The target is an SCP2 sterol-binding domain-containing protein from Bacillales.

Target sequence: MTKAISVDEIFQLVEKALKDNPKPVQDLNVVYQFDLSGDDGGTYQLHLNNGTAKVEKGASAKADCILQMSVDNFKELLLGNLSGTAAFMTGKLKVKGNIGLALKLENILRQYDPSQYLS

Starting binder sequence: GEEEIKKKSLKAIKKMKKEMYKFLKKNGLDSEDMIDFVDAINEIDIYQAFMELRNKMSEKELKKYLNEKIEEYKDDLEIVLFAKLLLYLIKVVN

The predicted pose of the binder on its target:
């Protein structure tokens, strides 16, 4: 349970998880953007380049896929308490760009155990 | 009860995934991105999404909502197929 964790800390953990096991992103060259609304919100980009993952704050590059949701819903998605497809269909997640990339990202993130990084 | 609904839903989702592959191939829509989309459909995740929507809305409201999503996103085949899957689940579990 990490309800107090900041979005900056979450993206540091995402970078660490992908560094620890880059295999699910080994063949990807994609820029994902997260427009997170609410308290502690902001714009973040996840740059995936052939198994290298880097998070940058802001929108300096053109994103292939933009995911728009609240910080609270983003945290629930990463904890596995909210399905990305359910978030999309319930209106909690808006996707701009290639929706297949958004679904691929969710599948990738499911390969990591959040309890290993959030305990 | 809930266990019966879950069992019917999971069986229906597996059947619909097979129908989605057939539909895509028959219509020449089986691009790598579309196949990846159908491959990514997880029966448990879809069941959970279905139950969340079903708990928020009446059956009539949910059908209306899903049909509105189909029209709104008519150019996005992934979204249309996902919404149609949920409409099918309403039919199967009643």
């Amino acid at each position: 349970m990490t309800k107090a964790i900041s979005v900056d800390e979450i993206f540091q953990l995402v970078e660490k998880a992908l560094k620890d096991n880059p295999k699910p992103v080994q063949d990807l060259n994609v820029v994902y953007q997260f427009d997170l609304s609410g308290d502690d919100g902001g714009t973040y980009q996840l740059h995936l380049n052939n198994g290298t993952a880097k998070v940058e704050k802001g929108a300096s590059a053109k994103a292939d896929c933009i995911l728009q949701m609240s910080v609270d819903n983003f945290k629930e998605l990463l904890l596995g308490n909210l399905s990305g497809t359910a978030a999309f269909m319930t209106g909690k997640l808006k996707v701009k760009g290639n929706i297949g990339l958004a679904l691929k990202l969710e599948n990738i993130l499911r390969q990591y155990d959040p309890s290993q990084y959030l305990s | 009860g809930e266990e019966e609904i879950k069992k019917k839903s999971l069986k229906a989702i597996k059947k619909m995934k097979k129908e989605m592959y057939k539909f895509l191939k028959k219509n020449g829509l089986d691009s790598e991105d579309m196949i990846d989309f159908v491959d990514a459909i997880n029966e448990i995740d879809i069941y959970q999404a279905f139950m969340e929507l079903r708990n928020k809305m009446s059956e009539k409201e949910l059908k209306k909502y899903l049909n509105e999503k189909i029209e709104e996103y008519k150019d996005d085949l992934e979204i249309v197929l996902f919404a149609k899957l949920l409409l099918y689940l309403i039919k199967v579990v009643n």

Every structure and outcome here comes from computation rather than measurement.

Problem: Tyr65, in the binder's helix 4, hydrogen-bonds to the backbone of target Met89. What is Tyr65Leu likely to do to binding?

Solution: Likely enhance it greatly. Leucine gives up the hydrogen bond and rests against target Met89 and Thr90. The binder shifts, bringing its Phe37 onto target Ile99 and Gly100. A smaller nonpolar side chain may let the helices settle more snugly around Met89. This design becomes the parent sequence, the basis for further mutations.

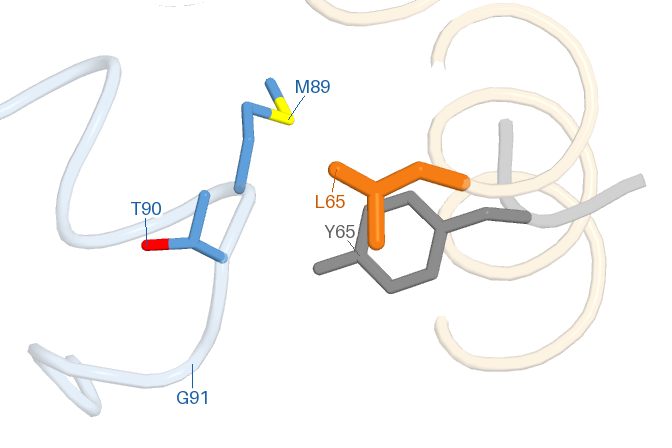
Tyr65Leu beside target Met89, Thr90 and Gly91, with the old side chain gray, the new one orange and target residues blue. Only one of the repeated predictions is pictured each time, with dashes for its possible hydrogen bonds; some don't hold up in repeat predictions, and the text doesn't count them.

Problem: Binder Phe37, in helix 2, lies against target Ile99, Gly100 and Leu103. Does the Phe37Arg variant outperform the parent sequence at binding?

Solution: No, it is predicted to underperform by a wide margin. The binder cannot be placed reliably, so its new contacts are unknown. Arginine probably fails because this nonpolar patch offers nothing to compensate for burying a charge. Phe37 stays.

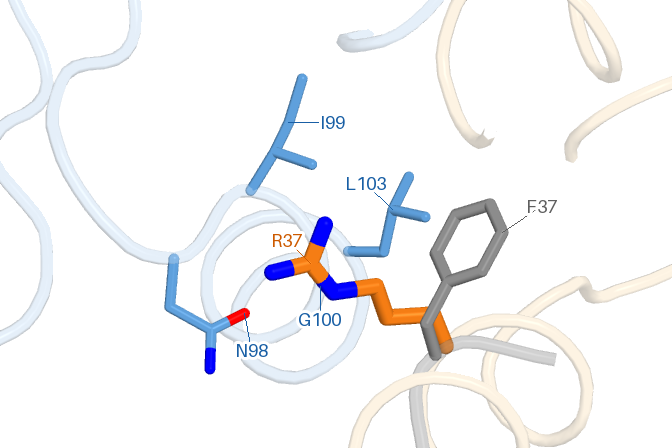
Phe37Arg with target Asn98, Ile99, Gly100 and Leu103.

Problem: Leu53, in the binder's helix 3, touches target Ala86 and Met89. Suppose Leu53Lys were present. Would this be a poorer binder?

Solution: Yes, a much poorer one in the prediction. Lysine still reaches both residues and adds target Thr90, but it lies near the positive charge of target Lys92. Neighboring binder Glu52 also loses contacts. Repulsion and the loss of a hydrophobic side chain are plausible causes, and Leu53 is kept.

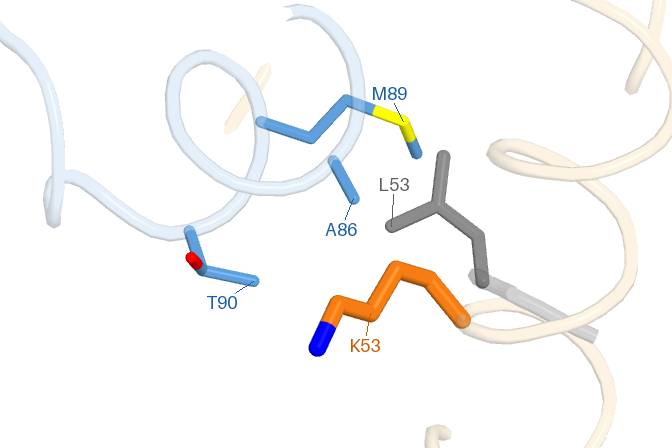
Leu53Lys with target Ala86, Met89 and Thr90.

Problem: Binder Glu78, in helix 5, rests on target Ile99 and hydrogen-bonds to the backbone of Ile99 and Gly100. What is Glu78Gln likely to do to binding?

Solution: Likely nothing. Glutamine keeps those contacts and adds a hydrogen bond to target Asn98. An amide can accept backbone hydrogen bonds as a carboxylate does, so the charge seems dispensable. The parent sequence is unchanged.

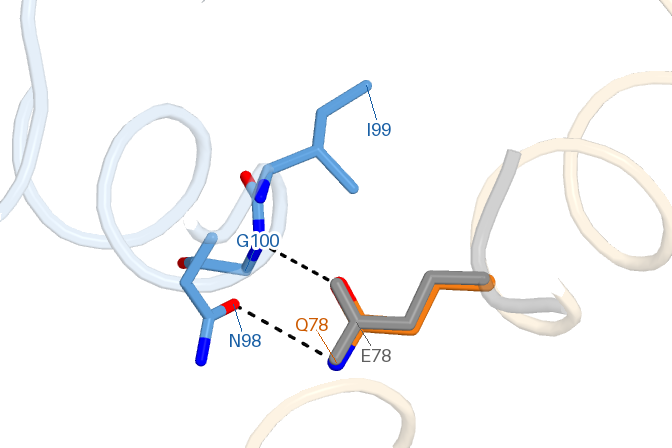
Glu78Gln with target Asn98, Ile99 and Gly100.

Problem: Binder Glu52, in helix 3, contacts target Leu82, Ser83 and Ala86, hydrogen-bonding to the Ser83 backbone. In binder helix 5, Ile79 meets target Phe88 and Ile99, while Ala83 grazes target Met89. Does Glu52Asn+Ile79Trp+Ala83Ser outperform the parent sequence?

Solution: No, its predicted binding is far weaker, and it is set aside. Binder Asn52 only brushes target Ala86, and the new serine finds no stable partner. Binder Trp79 keeps the old contacts and adds target Met89, which binder Phe82 no longer touches. Lost reach at position 52 or crowding by tryptophan could be responsible, but the effects cannot be separated.

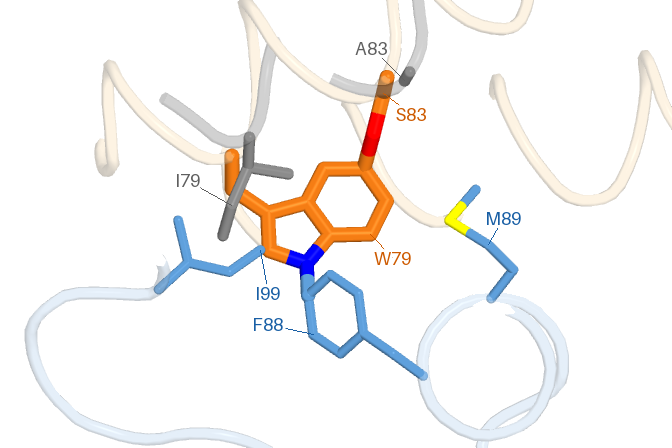
Ile79Trp and Ala83Ser with target Phe88, Met89 and Ile99.

Problem: Asp33, in the binder's helix 2, scarcely reaches target Asn98. Suppose Asp33Glu were present. Would binding suffer?

Solution: No, it is expected to be about as good as before. The longer side chain hydrogen-bonds to Asn98, but such a bond may gain little over bonding to water. The parent sequence stands.

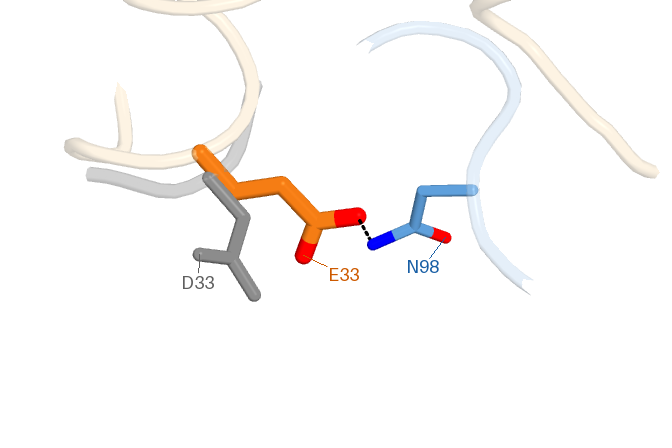
Asp33Glu with target Asn98.

Problem: Binder Tyr73, in helix 4, leans on target Phe88. What is Tyr73Ser likely to do to binding?

Solution: Likely very little. Serine makes no lasting contact with the target, while binder Phe82 picks up target Ile99. The aromatic contact appears either minor or easily offset. The mutation is not carried forward.

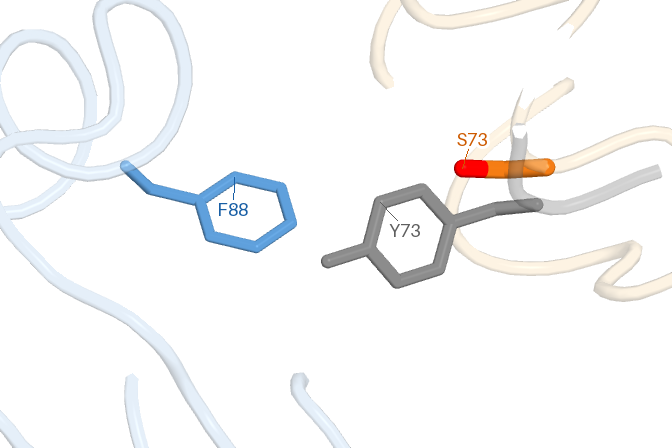
Tyr73Ser with target Phe88.

Problem: Binder Ala40, in helix 2, skims target Gly100, Leu103 and Lys104. Binder Glu52 contacts target Leu82, Ser83 and Ala86, and binder Phe82, in helix 5, sits against target Thr85, Met89 and Leu103. Does Ala40Val+Glu52Leu+Phe82Asn outperform the parent sequence?

Solution: No, it is computed to fall far short and is dropped. No dependable arrangement of the complex emerges. Putting polar asparagine against a largely hydrophobic surface is a plausible cause, though either accompanying mutation could contribute.

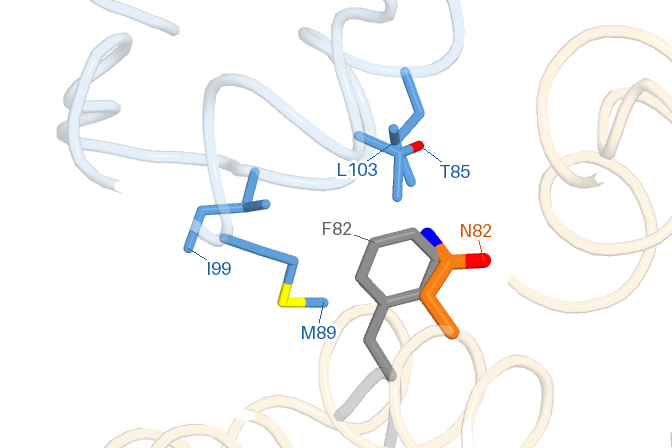
Phe82Asn with target Thr85, Met89, Ile99 and Leu103.

Problem: Binder Ala40 makes only glancing contact with target Gly100, Leu103 and Lys104. What is Ala40Tyr likely to do to binding?

Solution: Likely nothing of note. Tyrosine lies against Gly100 and Lys104, and hydrogen bonds to target Asn107 and Arg110 appear elsewhere, but binder Glu78 loses its bond to the target Ile99 backbone. There seems to be room for a ring, with gains and losses balancing. Ala40 remains.

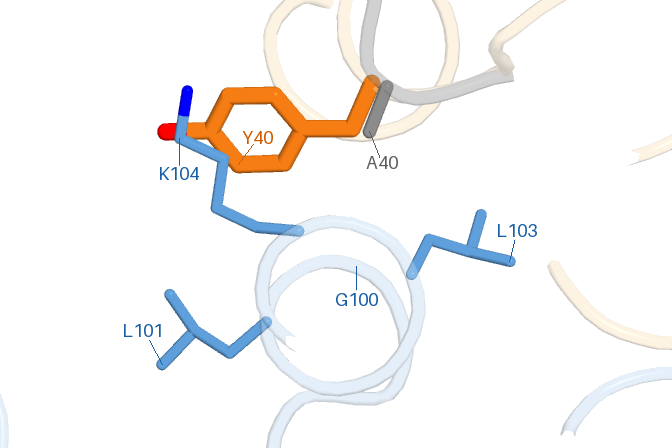
Ala40Tyr with target Gly100, Leu101, Leu103 and Lys104.

Problem: Binder Asp33 grazes target Asn98, binder Glu78 bonds to the backbone of target Ile99 and Gly100, and binder Ile79 touches target Phe88 and Ile99. Suppose Asp33Glu+Glu78Gln+Ile79Val were present. Would this be a poorer binder?

Solution: No, it is predicted to be a better one. Glu33 and Gln78 both hydrogen-bond to target Asn98, and Val79 keeps isoleucine's partners. The first two mutations are each neutral alone, so the gain may come from the smaller valine allowing a closer fit, or from the combination. All three enter the parent sequence.

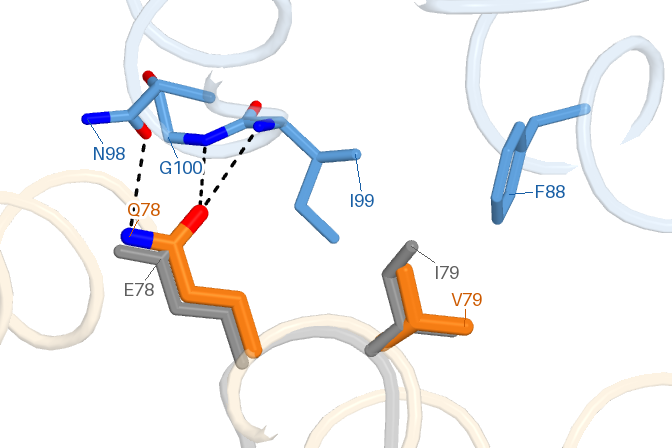
Glu78Gln and Ile79Val with target Phe88, Asn98, Ile99 and Gly100.

Problem: Binder Lys56, in helix 3, sits near the like-charged target Lys92. Met57, in a binder loop, brushes target Thr90, and binder Tyr73 rests on target Phe88. What is Lys56Asp+Met57His+Tyr73Met likely to do to binding?

Solution: Likely leave it much the same. Asp56 removes the like-charge pairing without finding a steady partner, His57 stays at the fringe of Thr90, and Met73 keeps the Phe88 contact. These positions are probably peripheral, and none of the mutations is retained.

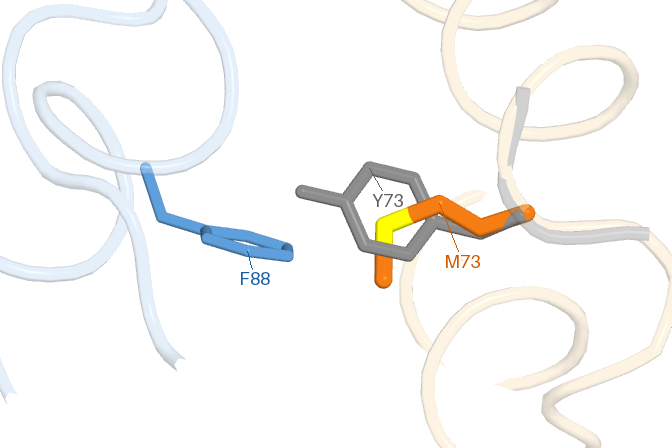
Tyr73Met with target Phe88.

Problem: Binder Phe82 now contacts target Thr85, Met89, Ile99 and Leu103. Does the Phe82Leu variant outperform the parent sequence at binding?

Solution: Yes, it is predicted to outperform it. Leucine keeps only Thr85 and Met89, but binder Gln48 gains contact with target Ser83 and a hydrogen bond to the target Gly80 backbone. Binder Ala40 also settles against target Lys104, although a salt bridge from binder Asp45 to target Arg110 is lost. A less bulky hydrophobic residue may improve the overall seating. Phe82Leu joins the parent sequence.

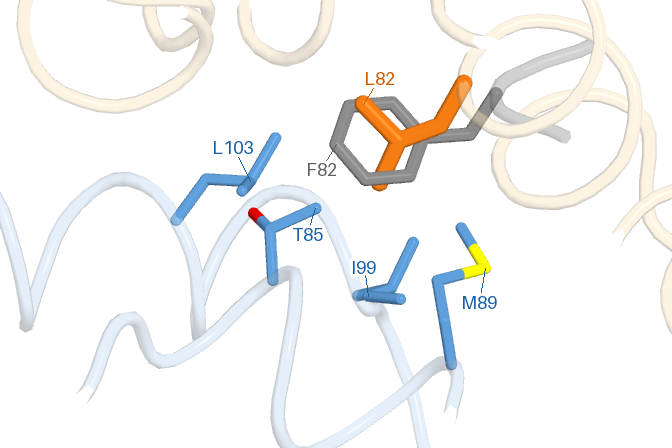
Phe82Leu with target Thr85, Met89, Ile99 and Leu103.

Problem: Ala49, in the binder's helix 3, nestles against target Thr85 and Ala86. Suppose Ala49Gln were present. Would this be a poorer binder?

Solution: Yes, a far poorer one as modelled. Glutamine hydrogen-bonds to target Glu106 and the backbone of Thr85 and Ala86, yet binder Gln48 loses target Gly80 and Ser83, and binder Ala40 loses target Lys104. The longer side chain probably disturbs a close fit, costing more than its bonds return. Ala49 is kept.

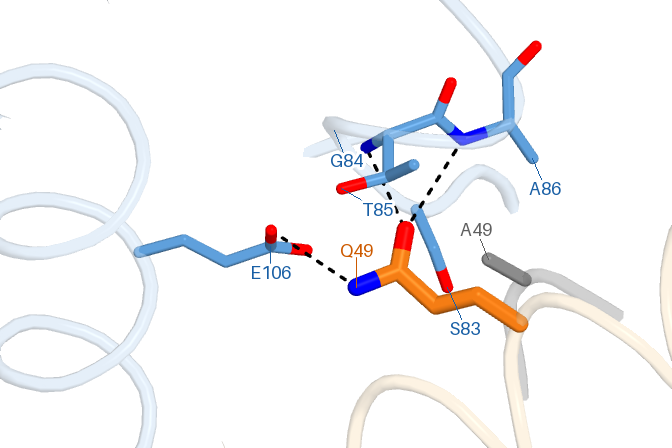
Ala49Gln with target Ser83, Gly84, Thr85, Ala86 and Glu106.

Problem: Binder Glu52 spans target Leu82, Ser83 and Ala86, while binder Leu65 and Leu86, in helices 4 and 5, both touch target Met89. What is Glu52Ile+Leu65Phe+Leu86Phe likely to do to binding?

Solution: Likely diminish it sharply. Ile52 retains only Ala86 and cannot make the hydrogen bond to Ser83. Phe65 moves to target Thr90, Phe86 covers target Thr85 and Met89, and binder Leu66 loses Met89. Crowding around the methionine and the missing bond may both matter. The parent sequence stays as it is.

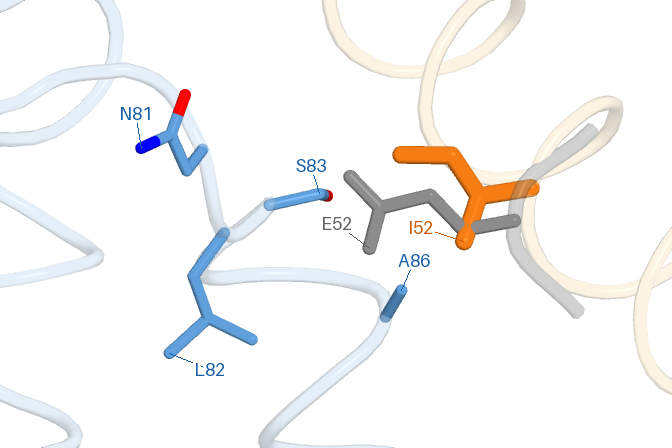
Glu52Ile with target Asn81, Leu82, Ser83 and Ala86.

Problem: Binder Phe37 covers target Gly100 and Leu103, and Asn42, in a binder loop, skims target Asn107. Binder Gln78 hydrogen-bonds to target Asn98 and the backbone of Ile99 and Gly100. Does Phe37Trp+Asn42Ser+Gln78Arg outperform the parent sequence?

Solution: No, it underperforms in the prediction and is not adopted. Trp37 and Ser42 keep their predecessors' contacts. Arg78 still bonds to Asn98 and touches Gly100 but loses the backbone bonds, presumably because its side chain donates hydrogen bonds rather than accepting them. That may explain the decline, though the other mutations cannot be excluded.

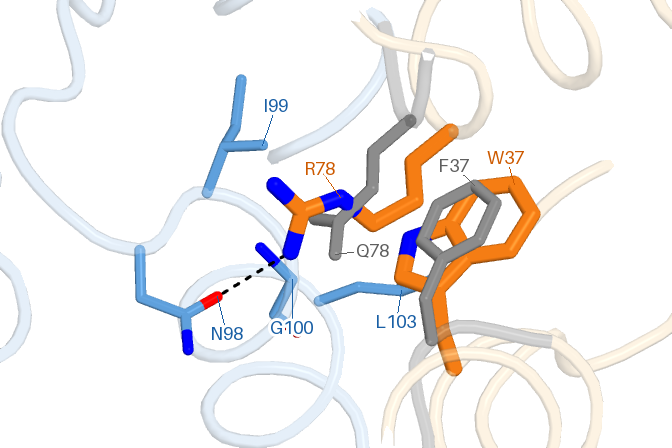
Gln78Arg and Phe37Trp with target Asn98, Ile99, Gly100 and Leu103.

Problem: Binder Lys69, in helix 4, lies along target Phe88 and Met89 and bonds to the Phe88 backbone. Binder Phe37 meets target Gly100 and Leu103, and binder Ala83 grazes Met89. Suppose Phe37Trp+Lys69Tyr+Ala83Leu were present. Would binding suffer?

Solution: Yes, it is predicted to suffer greatly. Trp37 keeps the same partners, Tyr69 bonds to the Met89 backbone instead, and Leu83 presses on Met89. Meanwhile, binder Ala40 loses target Leu103 and Lys104. Three larger side chains together may prop the surfaces apart, with no single culprit identifiable. None is kept.

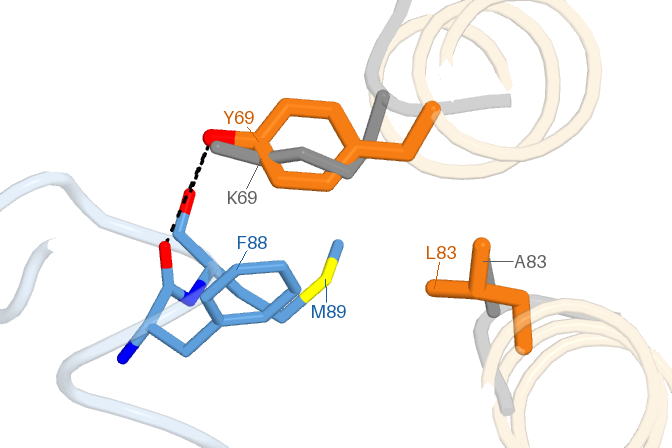
Lys69Tyr and Ala83Leu with target Phe88 and Met89.

The best design overall carries Asp33Glu+Tyr65Leu+Glu78Gln+Ile79Val+Phe82Leu. It is predicted to bind far better than the starting sequence, and its interface is modelled with confidence.

Its sequence is: GEEEIKKKSLKAIKKMKKEMYKFLKKNGLDSEEMIDFVDAINEIDIYQAFMELRNKMSEKELKKLLNEKIEEYKDDLQVVLLAKLLLYLIKVVN

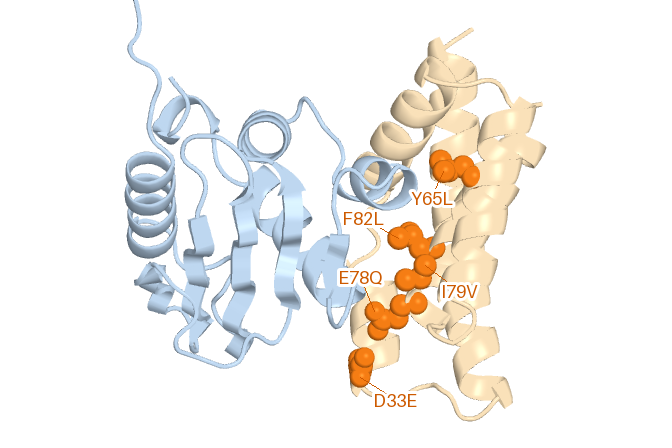
The whole final complex, with the target pale blue, the binder pale orange and side chains that differ from the start as orange spheres.

The predictions favor a binder that covers target Thr85, Ala86, Phe88, Met89, Ile99 and Leu103 with hydrophobic side chains of moderate size. That means leucines at binder positions 53, 65, 66, 82 and 86 around target Met89, valine at 79, phenylalanine at 37 and a small alanine at 49. Around this core, they favor a hydrogen-bond acceptor at binder position 78 for the backbone of target Ile99 and Gly100. The best design also has binder Glu33 bonding to target Asn98, and binder Gln48, Glu52 and Lys69 bonding to the target backbone, though none of these has a demonstrated benefit on its own. Binder positions 40, 56, 57 and 73 tolerate the mutations tried.

The predictions disfavor a positive charge at binder position 37 or 53 and a long side chain at 49. Less certainly, since the evidence comes from combined mutations, they disfavor a polar residue at 82, arginine at 78, replacing Glu52 and adding bulk around target Met89. Extra hydrogen bonds seem to count for less than preserving the close nonpolar fit.